The starting design was a nanobody against a FeoA family protein from Massilicoli timonensis, sitting with its three CDRs and part of its framework across the target's strands.

Target sequence: MRADELASGACAKIAKIDVPAKLHDHFFHQGIYAGAKICFLRCAPLHDPLLFEIEGIFFAIRRKDAHQILLKE

Starting nanobody: QVQLQESGGGLVQPGGSLRLSCAASGDTSSILLAGWYRQSPGKQRELVATIIIAGKDGHVYSVKGRFTISRENAKNAWYLQMNSLKPEDTGVYYCHASLDLLGNSWGQGTQVTVSS

Predicted complex (target, then binder):
């Protein structure tokens, strides 16, 4: 399951980010990392970007980029 | 890359008001969400308010009714109006931008002190 597939108000743990491993440290410093809790809050009025909360920080993430975030069950 | 600069912090008496400003420079077209966070001594950083920059309606989330976030699109800036300030509002206030391509940026922080 991927972050763009979460139902409104649903939360999950990030399993991995589907990008080359050399970029994982970059996303870790951005607050997007394996084990972090991600919650889908809502989408913008035009259905993109999606609004998420990751460990207390709000992110607006386009659907194509949210699809790169793999979730644990 | 986006650079953020806060201004408008300072010392204020209880019941007073402050307006914080965040000015963005660099690749400002990549900004999708703007916001304000604060960190008080001995506490975790917490959300104060956010506003969606992408989209026509500028949807707003604000955690405290005494605080209002707004934006000025022509200047790539957003503001936090803080009214009826209390000593518990003392802390460092950070502006934050969520950017395209899973990015985000933080300002350096501005001190707000509410004391008699």
């Amino acid at each position: 399951m991927r972050a763009d597939e979460l139902a409104s108000g649903a939360c999950a743990k990030i399993a991995k980010i589907d990008v080359p491993a050399k970029l994982h440290d970059h996303f870790f410093h951005q607050g997007i990392y394996a084990g972090a809790k991600i919650c889908f809050l809502r989408c913008a009025p035009l259905h993109d970007p999606l609004l998420f909360e990751i460990e207390g920080i709000f992110f607006a993430i386009r659907r194509k980029d949210a699809h790169q975030i793999l979730l644990k069950e | 890359q986006v650079q953020l600069q806060e201004s408008g912090g300072g010392l204020v008496q209880p019941g007073g008001s402050l307006r914080l400003s965040c000015a963005a420079s660099g690749d400002t077209s990549s900004i999708l969400l703007a916001g304000w966070y604060r960190q008080s001594p001995g506490k975790q950083r917490e959300l104060v308010a956010t506003i969606i920059i992408a989209g026509k309606d500028g949807h707003v989330y604000s955690v405290k009714g005494r605080f209002t976030i707004s934006r000025e699109n022509a200047k790539n800036a957003w503001y936090l109006q803080m009214n009826s300030l209390k000593p518990e509002d003392t802390g460092v206030y950070y502006c934050h931008a969520s950017l395209d391509l899973l990015g985000n940026s933080w300002g350096q922080g501005t001190q707000v002190t509410v004391s008699s």

At the center, binder L33, Y37, L47, T50, Y61 and W106 gathered around the target's hydrophobic strand residues I57, F58 and F59. From CDR3, S98 hydrogen-bonded to the backbone of target A60, D100 formed a salt bridge with target R62, and N104 hydrogen-bonded to target Q30. Numbering is sequential along each chain, without an antibody scheme. All structures here are models, and the binding outcomes were predicted from them rather than measured.

## Variant 1

With S98->G/L99->Y in CDR3, computed binding went down. S98 had lain against target F59 and bonded to the A60 backbone, and glycine kept neither contact. Position 99 only grazed target A60 with either side chain, so the missing serine is the likelier cause.

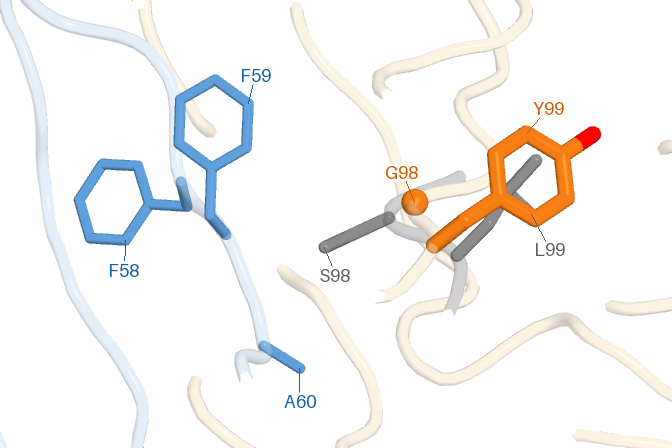
S98->G/L99->Y near target F58, F59 and A60, with old side chains gray, new ones orange and target residues blue. Each close-up shows one of several predicted models, with close polar atoms joined by dashes; the text goes by what most predictions agree on, which may be fewer bonds.

## Variant 2

L33->R/H96->R/D100->E/L102->I scored far below the starting design. The model could not place this variant reliably, leaving its contacts unknown. L33 in CDR1 had nestled against target L51, F58 and F59, where a charged arginine would plausibly fit poorly.

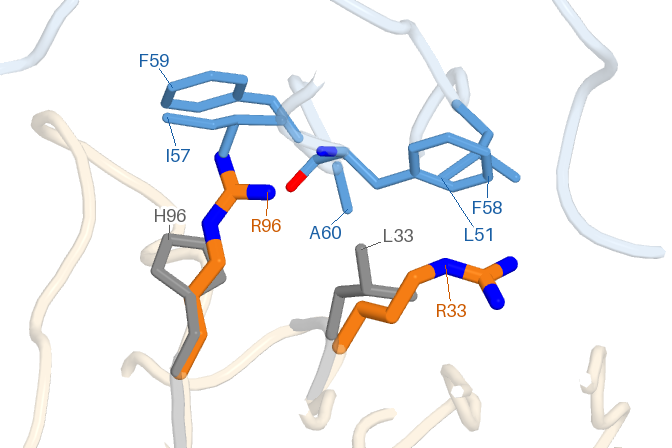
L33->R/H96->R laid onto the earlier pose, beside target L51 and I57 through A60.

## Variant 3

The CDR3 pair D100->E/L101->G was favored by the calculation and became the best design so far. The longer glutamate kept the salt bridge to target R62, though it still sat near the like charge of target D65. Where L101 had only brushed the surface, G101 made a backbone hydrogen bond to that same D65. Glycine's flexibility may have let the loop settle, but neither mutation was tested alone.

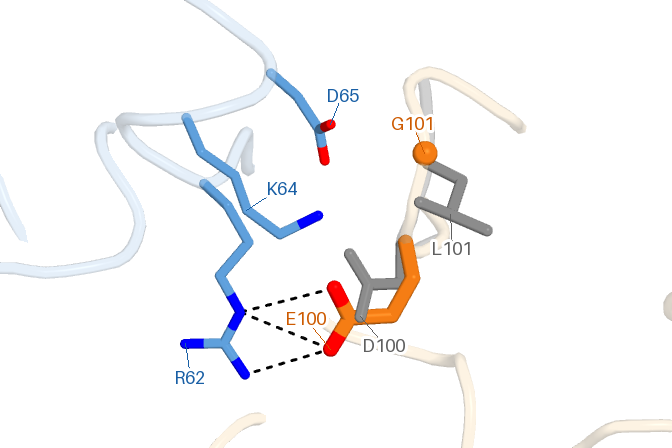
D100->E/L101->G with target R62, K64 and D65.

## Variant 4

Computed binding went up with S30->N/K56->G/L102->S/N104->Q, and all four mutations were carried forward. In CDR2, G55, next to the new glycine, gained a backbone-to-backbone hydrogen bond with target L46. In CDR3, the smaller S102 kept contact with target F27 but let go of I61 and D65, while Q104 still held target Q30 and F59. Binder E100 also no longer sat close to target D65.

The new backbone bond and reduced charge repulsion could both have helped. Position 30 of the binder made no lasting contact before or after.

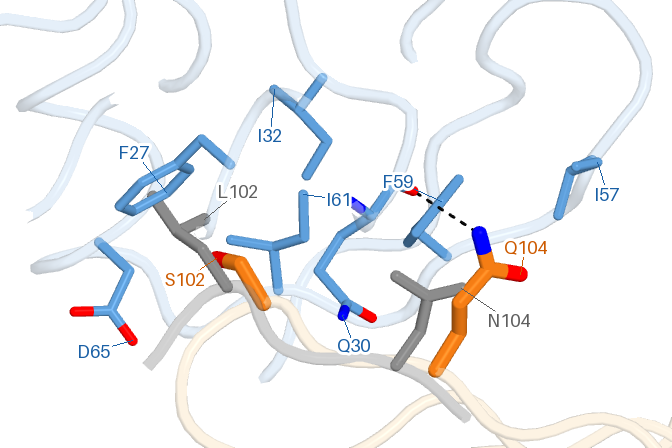
L102->S/N104->Q among target F27, Q30, F59, I61 and D65.

## Variant 5

L32->F/L33->A/G55->D/G56->L was expected to reduce affinity sharply relative to variant 4, and no dependable pose emerged. The CDR1 leucines had covered target P49, L51 and F58 through A60, while G55 had bonded to target L46. Reshaping that hydrophobic patch while replacing two flexible glycines may have disturbed both loops.

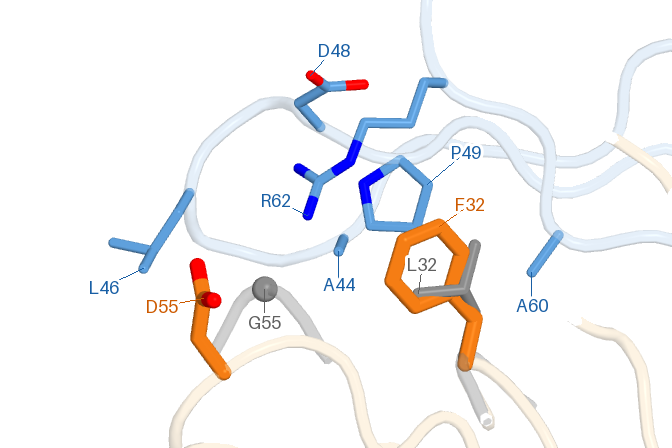
L32->F/G55->D near target A44, L46, D48, P49, A60 and R62.

## Variant 6

The calculation strongly disfavored L33->T/G55->V/S98->V/S102->V. Threonine gave up the packing of L33 against target L51, F58 and F59. V55 and V98 both touched the target, but the hydrogen bonds to its L46 and A60 backbones were gone. V102 added a backbone hydrogen bond to target H26, apparently too little to compensate.

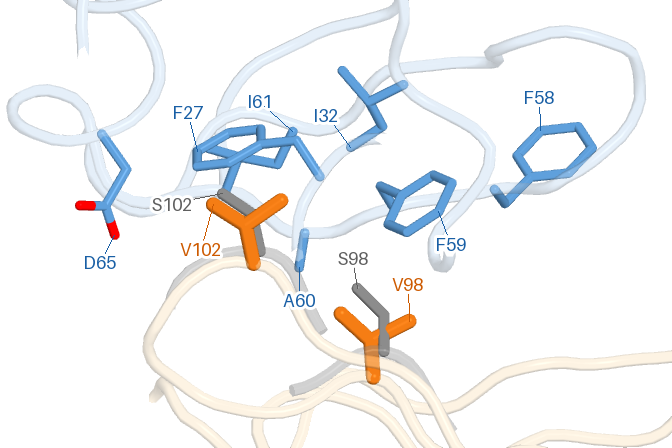
S98->V/S102->V beside target F27, F59, A60 and D65.

## Variant 7

T28->I/I52->L/D57->N/G103->R scored above variant 4 and became the best design so far. In CDR3, G103 had hardly reached the target, whereas arginine lay against its helix residues H26 and Q30, although binder S102 loosened from target F27. L52 met target A44 as isoleucine had, and I28 and N57 made no stable contact. The long arginine side chain is thus the most visible explanation, though its effect was not isolated.

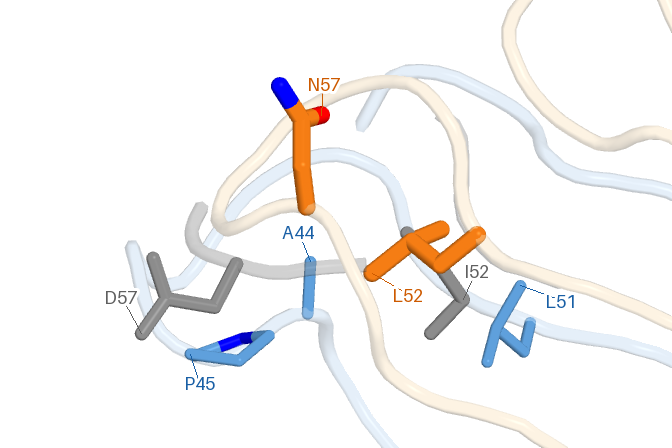
I52->L/D57->N with target A44, P45 and L51.

## Variant 8

Computed binding fell steeply with G56->I/S98->I/L99->V/S102->D, and the modeled pose was too uncertain to interpret. Isoleucine lacks the hydroxyl of S98, which had bonded to the target A60 backbone. Aspartate at 102 might also have brought a negative charge close to target D65.

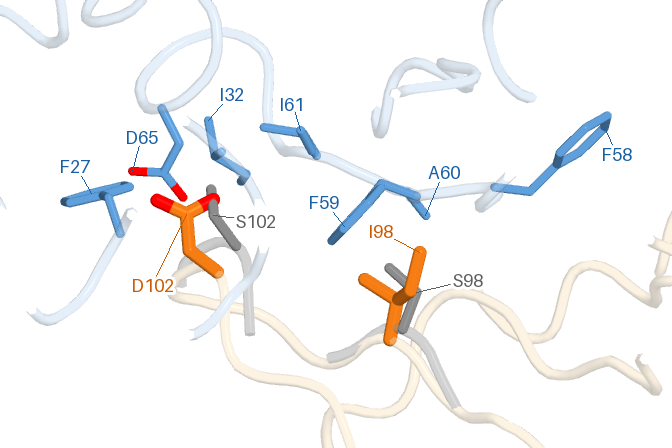
S98->I/S102->D laid onto the earlier pose, near target F27, F59, A60 and D65.

## Variant 9

L32->F/L33->V/G55->S/S98->P was far inferior to variant 7 by the score. The nanobody shifted, with F32 against target A44, P45, P49 and L51, and framework Y37 moving its hydrogen bond from the backbone of target F58 to that of G56. The bonds from binder positions 55 and 98 to target L46 and A60 disappeared. The extra aromatic packing seems to have been a poor trade for the earlier alignment.

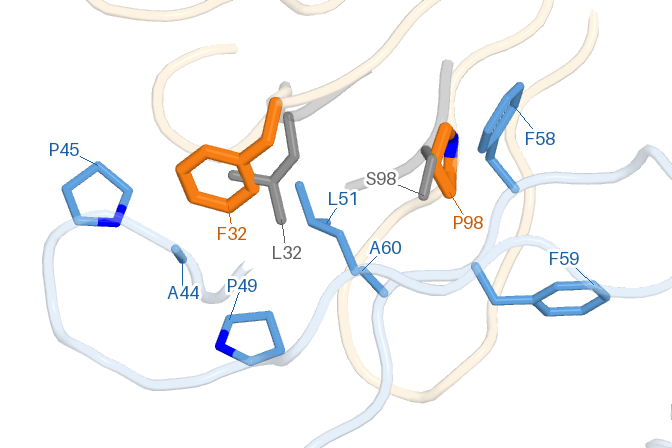
L32->F/S98->P with the old binder laid onto the new pose, near target A44, P45, P49, L51, F58 and F59.

## Variant 10

H59->M/H96->I/S102->Y/R103->S scored far below the best design so far. Tyrosine filled the site lined by target F27, I32, I61 and I69 and bonded to the D65 backbone, while binder position 59 traded target P45 for R42 and L51. S103 hydrogen-bonded to target H26 but lacked arginine's packing. Binder Q104 also lost its bond to the target Q30 backbone, and E100 was again near target D65. These costs may have outweighed the filled site.

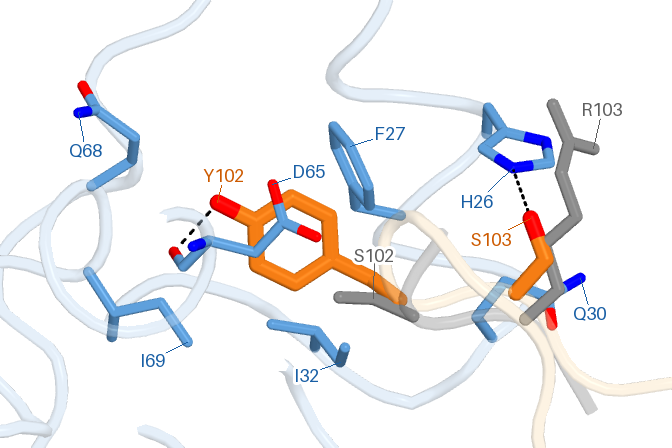
S102->Y/R103->S among target H26, F27, Q30, I32, D65 and I69.

## Variant 11

A54->V/S102->R/R103->G/Q104->N was expected to reduce affinity. R102 made extensive contacts, including a salt bridge to target D65 and a hydrogen bond to Q68. V54 changed little, and N104 still engaged target Q30. Losing the packing of R103 on the target helix may have mattered more, as may the return of binder E100 toward target D65.

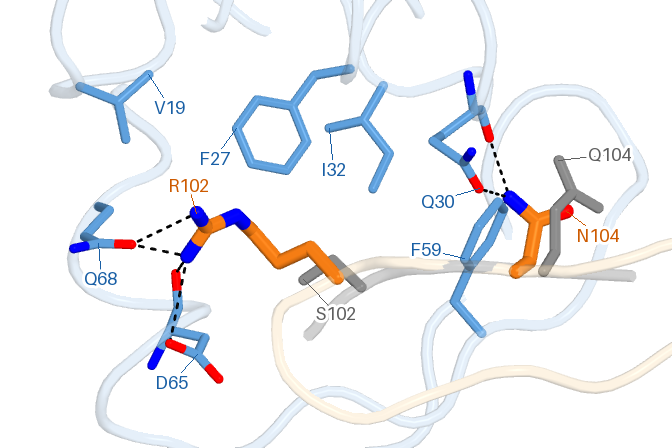
S102->R/Q104->N with target F27, Q30, F59, D65 and Q68.

## Variant 12

L32->F/S102->R sent computed binding far down, with no trustworthy placement on the target. L32 had rested on target A60, and S102 had skimmed the site around target F27. Since R102 had been accommodated in variant 11, suspicion falls on the bulkier F32, although the other mutations differed.

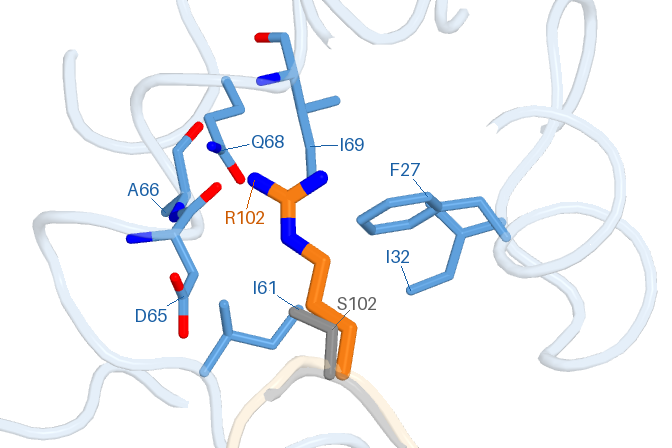
S102->R laid onto the earlier pose, beside target F27, I32, I61, D65 and Q68.

## Variant 13

L52->F/A54->G/S98->G/R103->N was heavily disfavored by the calculation. In CDR2, F52 spread from target A44 onto C43, P49 and L51, while G54 fell out of touch. As in variant 1, G98 lost target F59 and A60, and N103 replaced arginine's helix packing with a hydrogen bond to target H26. Broader CDR2 contact apparently could not offset the CDR3 losses.

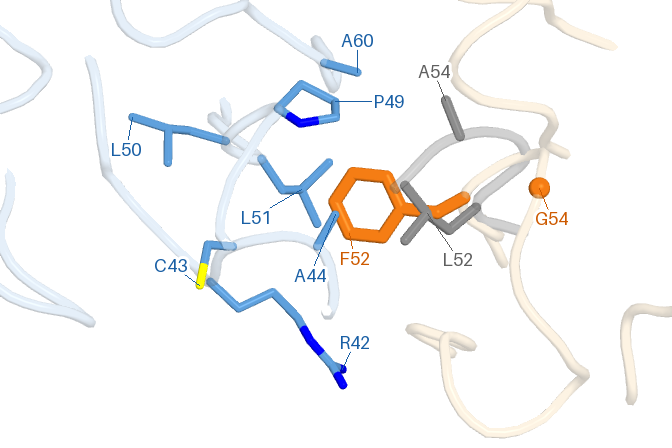
L52->F/A54->G near target C43, A44, P49 and L51.

## Variant 14

L52->I/G56->R/G101->L/S102->L scored below variant 7. The restored L102 met target F27, I61 and I69, I52 kept target A44, and R56 and L101 offered little. However, binder G55 lost its bond to target L46, R103 left target Q30, and E100 approached target D65. This undid several features of variants 4 and 7, which may explain the drop.

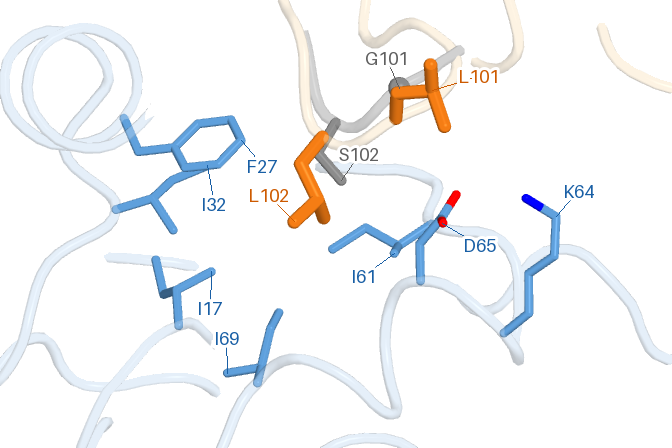
G101->L/S102->L among target F27, I61, K64, D65 and I69.

## Variant 15

A large reduction in affinity was predicted for L32->Q/G55->H/G101->I/S102->I. I102 settled against target F27, I32, I61, D65 and I69, while I101 made only glancing contact. Polar Q32 loosened from target A60, and H55 lost the backbone bond to target L46. Once more, added packing at 102 did not appear to cover losses elsewhere.

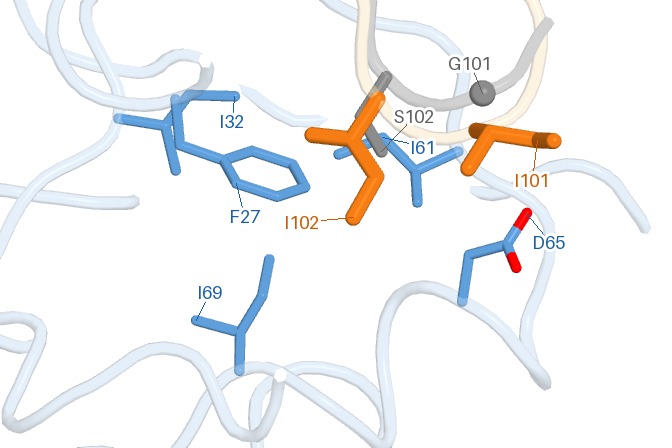
G101->I/S102->I with target F27, I32, I61, D65 and I69.

## Variant 16

L32->W/G55->A/S98->L/S102->W was much inferior by the score and yielded no reliable complex. Each mutation added bulk, including at the positions that had bonded to the backbones of target L46 and A60. Crowding is a reasonable guess, but there were no dependable contacts to confirm it.

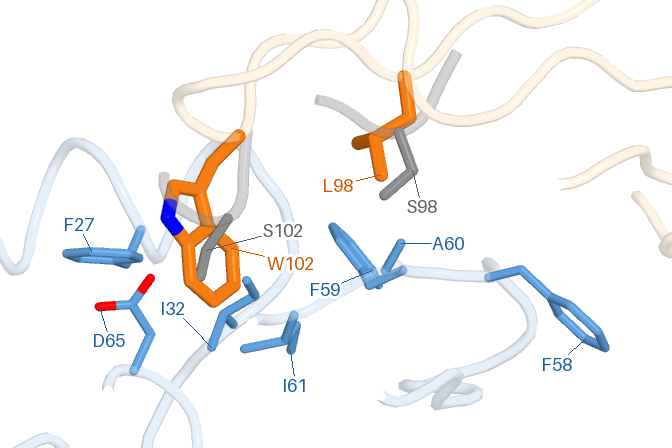
S98->L/S102->W beside target F27, I32, F59, A60 and I61.

## The final design

Variant 7 was the best overall, scoring far above the start with a confidently modeled interface. It carried T28->I/S30->N/I52->L/K56->G/D57->N/D100->E/L101->G/L102->S/G103->R/N104->Q.

Final sequence: QVQLQESGGGLVQPGGSLRLSCAASGDISNILLAGWYRQSPGKQRELVATILIAGGNGHVYSVKGRFTISRENAKNAWYLQMNSLKPEDTGVYYCHASLEGSRQSWGQGTQVTVSS

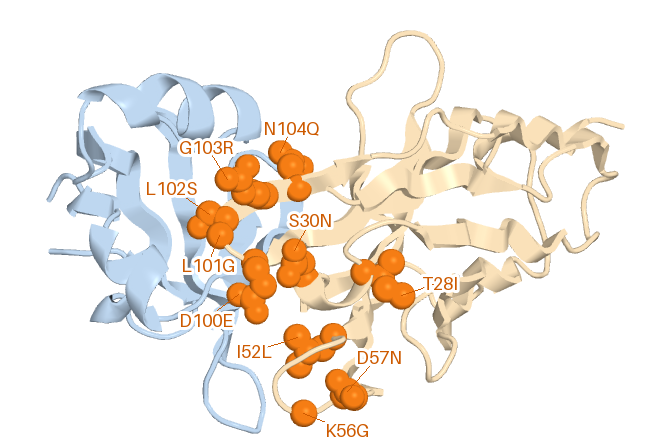
The final complex, with the target pale blue, the binder pale orange and side chains that differ from the start as orange spheres.

## What this target wants

The predictions favor hydrophobic and aromatic cover for the target strand from I57 to A60, supplied by binder L32, L33, Y37, L47, Y61 and W106. They also favor small residues that bond to the target backbone, with G55 reaching target L46 and S98 reaching target A60. In CDR3, the preferred set was an acidic E100 for target R62, compact G101 and S102, and long polar R103 and Q104 against the target helix at H26 and Q30.

The calculations argue against replacing binder L32, L33, G55 or S98, since every variant that did so scored lower. They also suggest keeping negative charge away from target D65, and they gave no net reward for replacing S102 with something larger, however good its contacts looked. Because mutations always came in groups, these preferences are inferred from combinations, but they consistently favor preserving the central packing and backbone hydrogen bonds over adding bulk around them.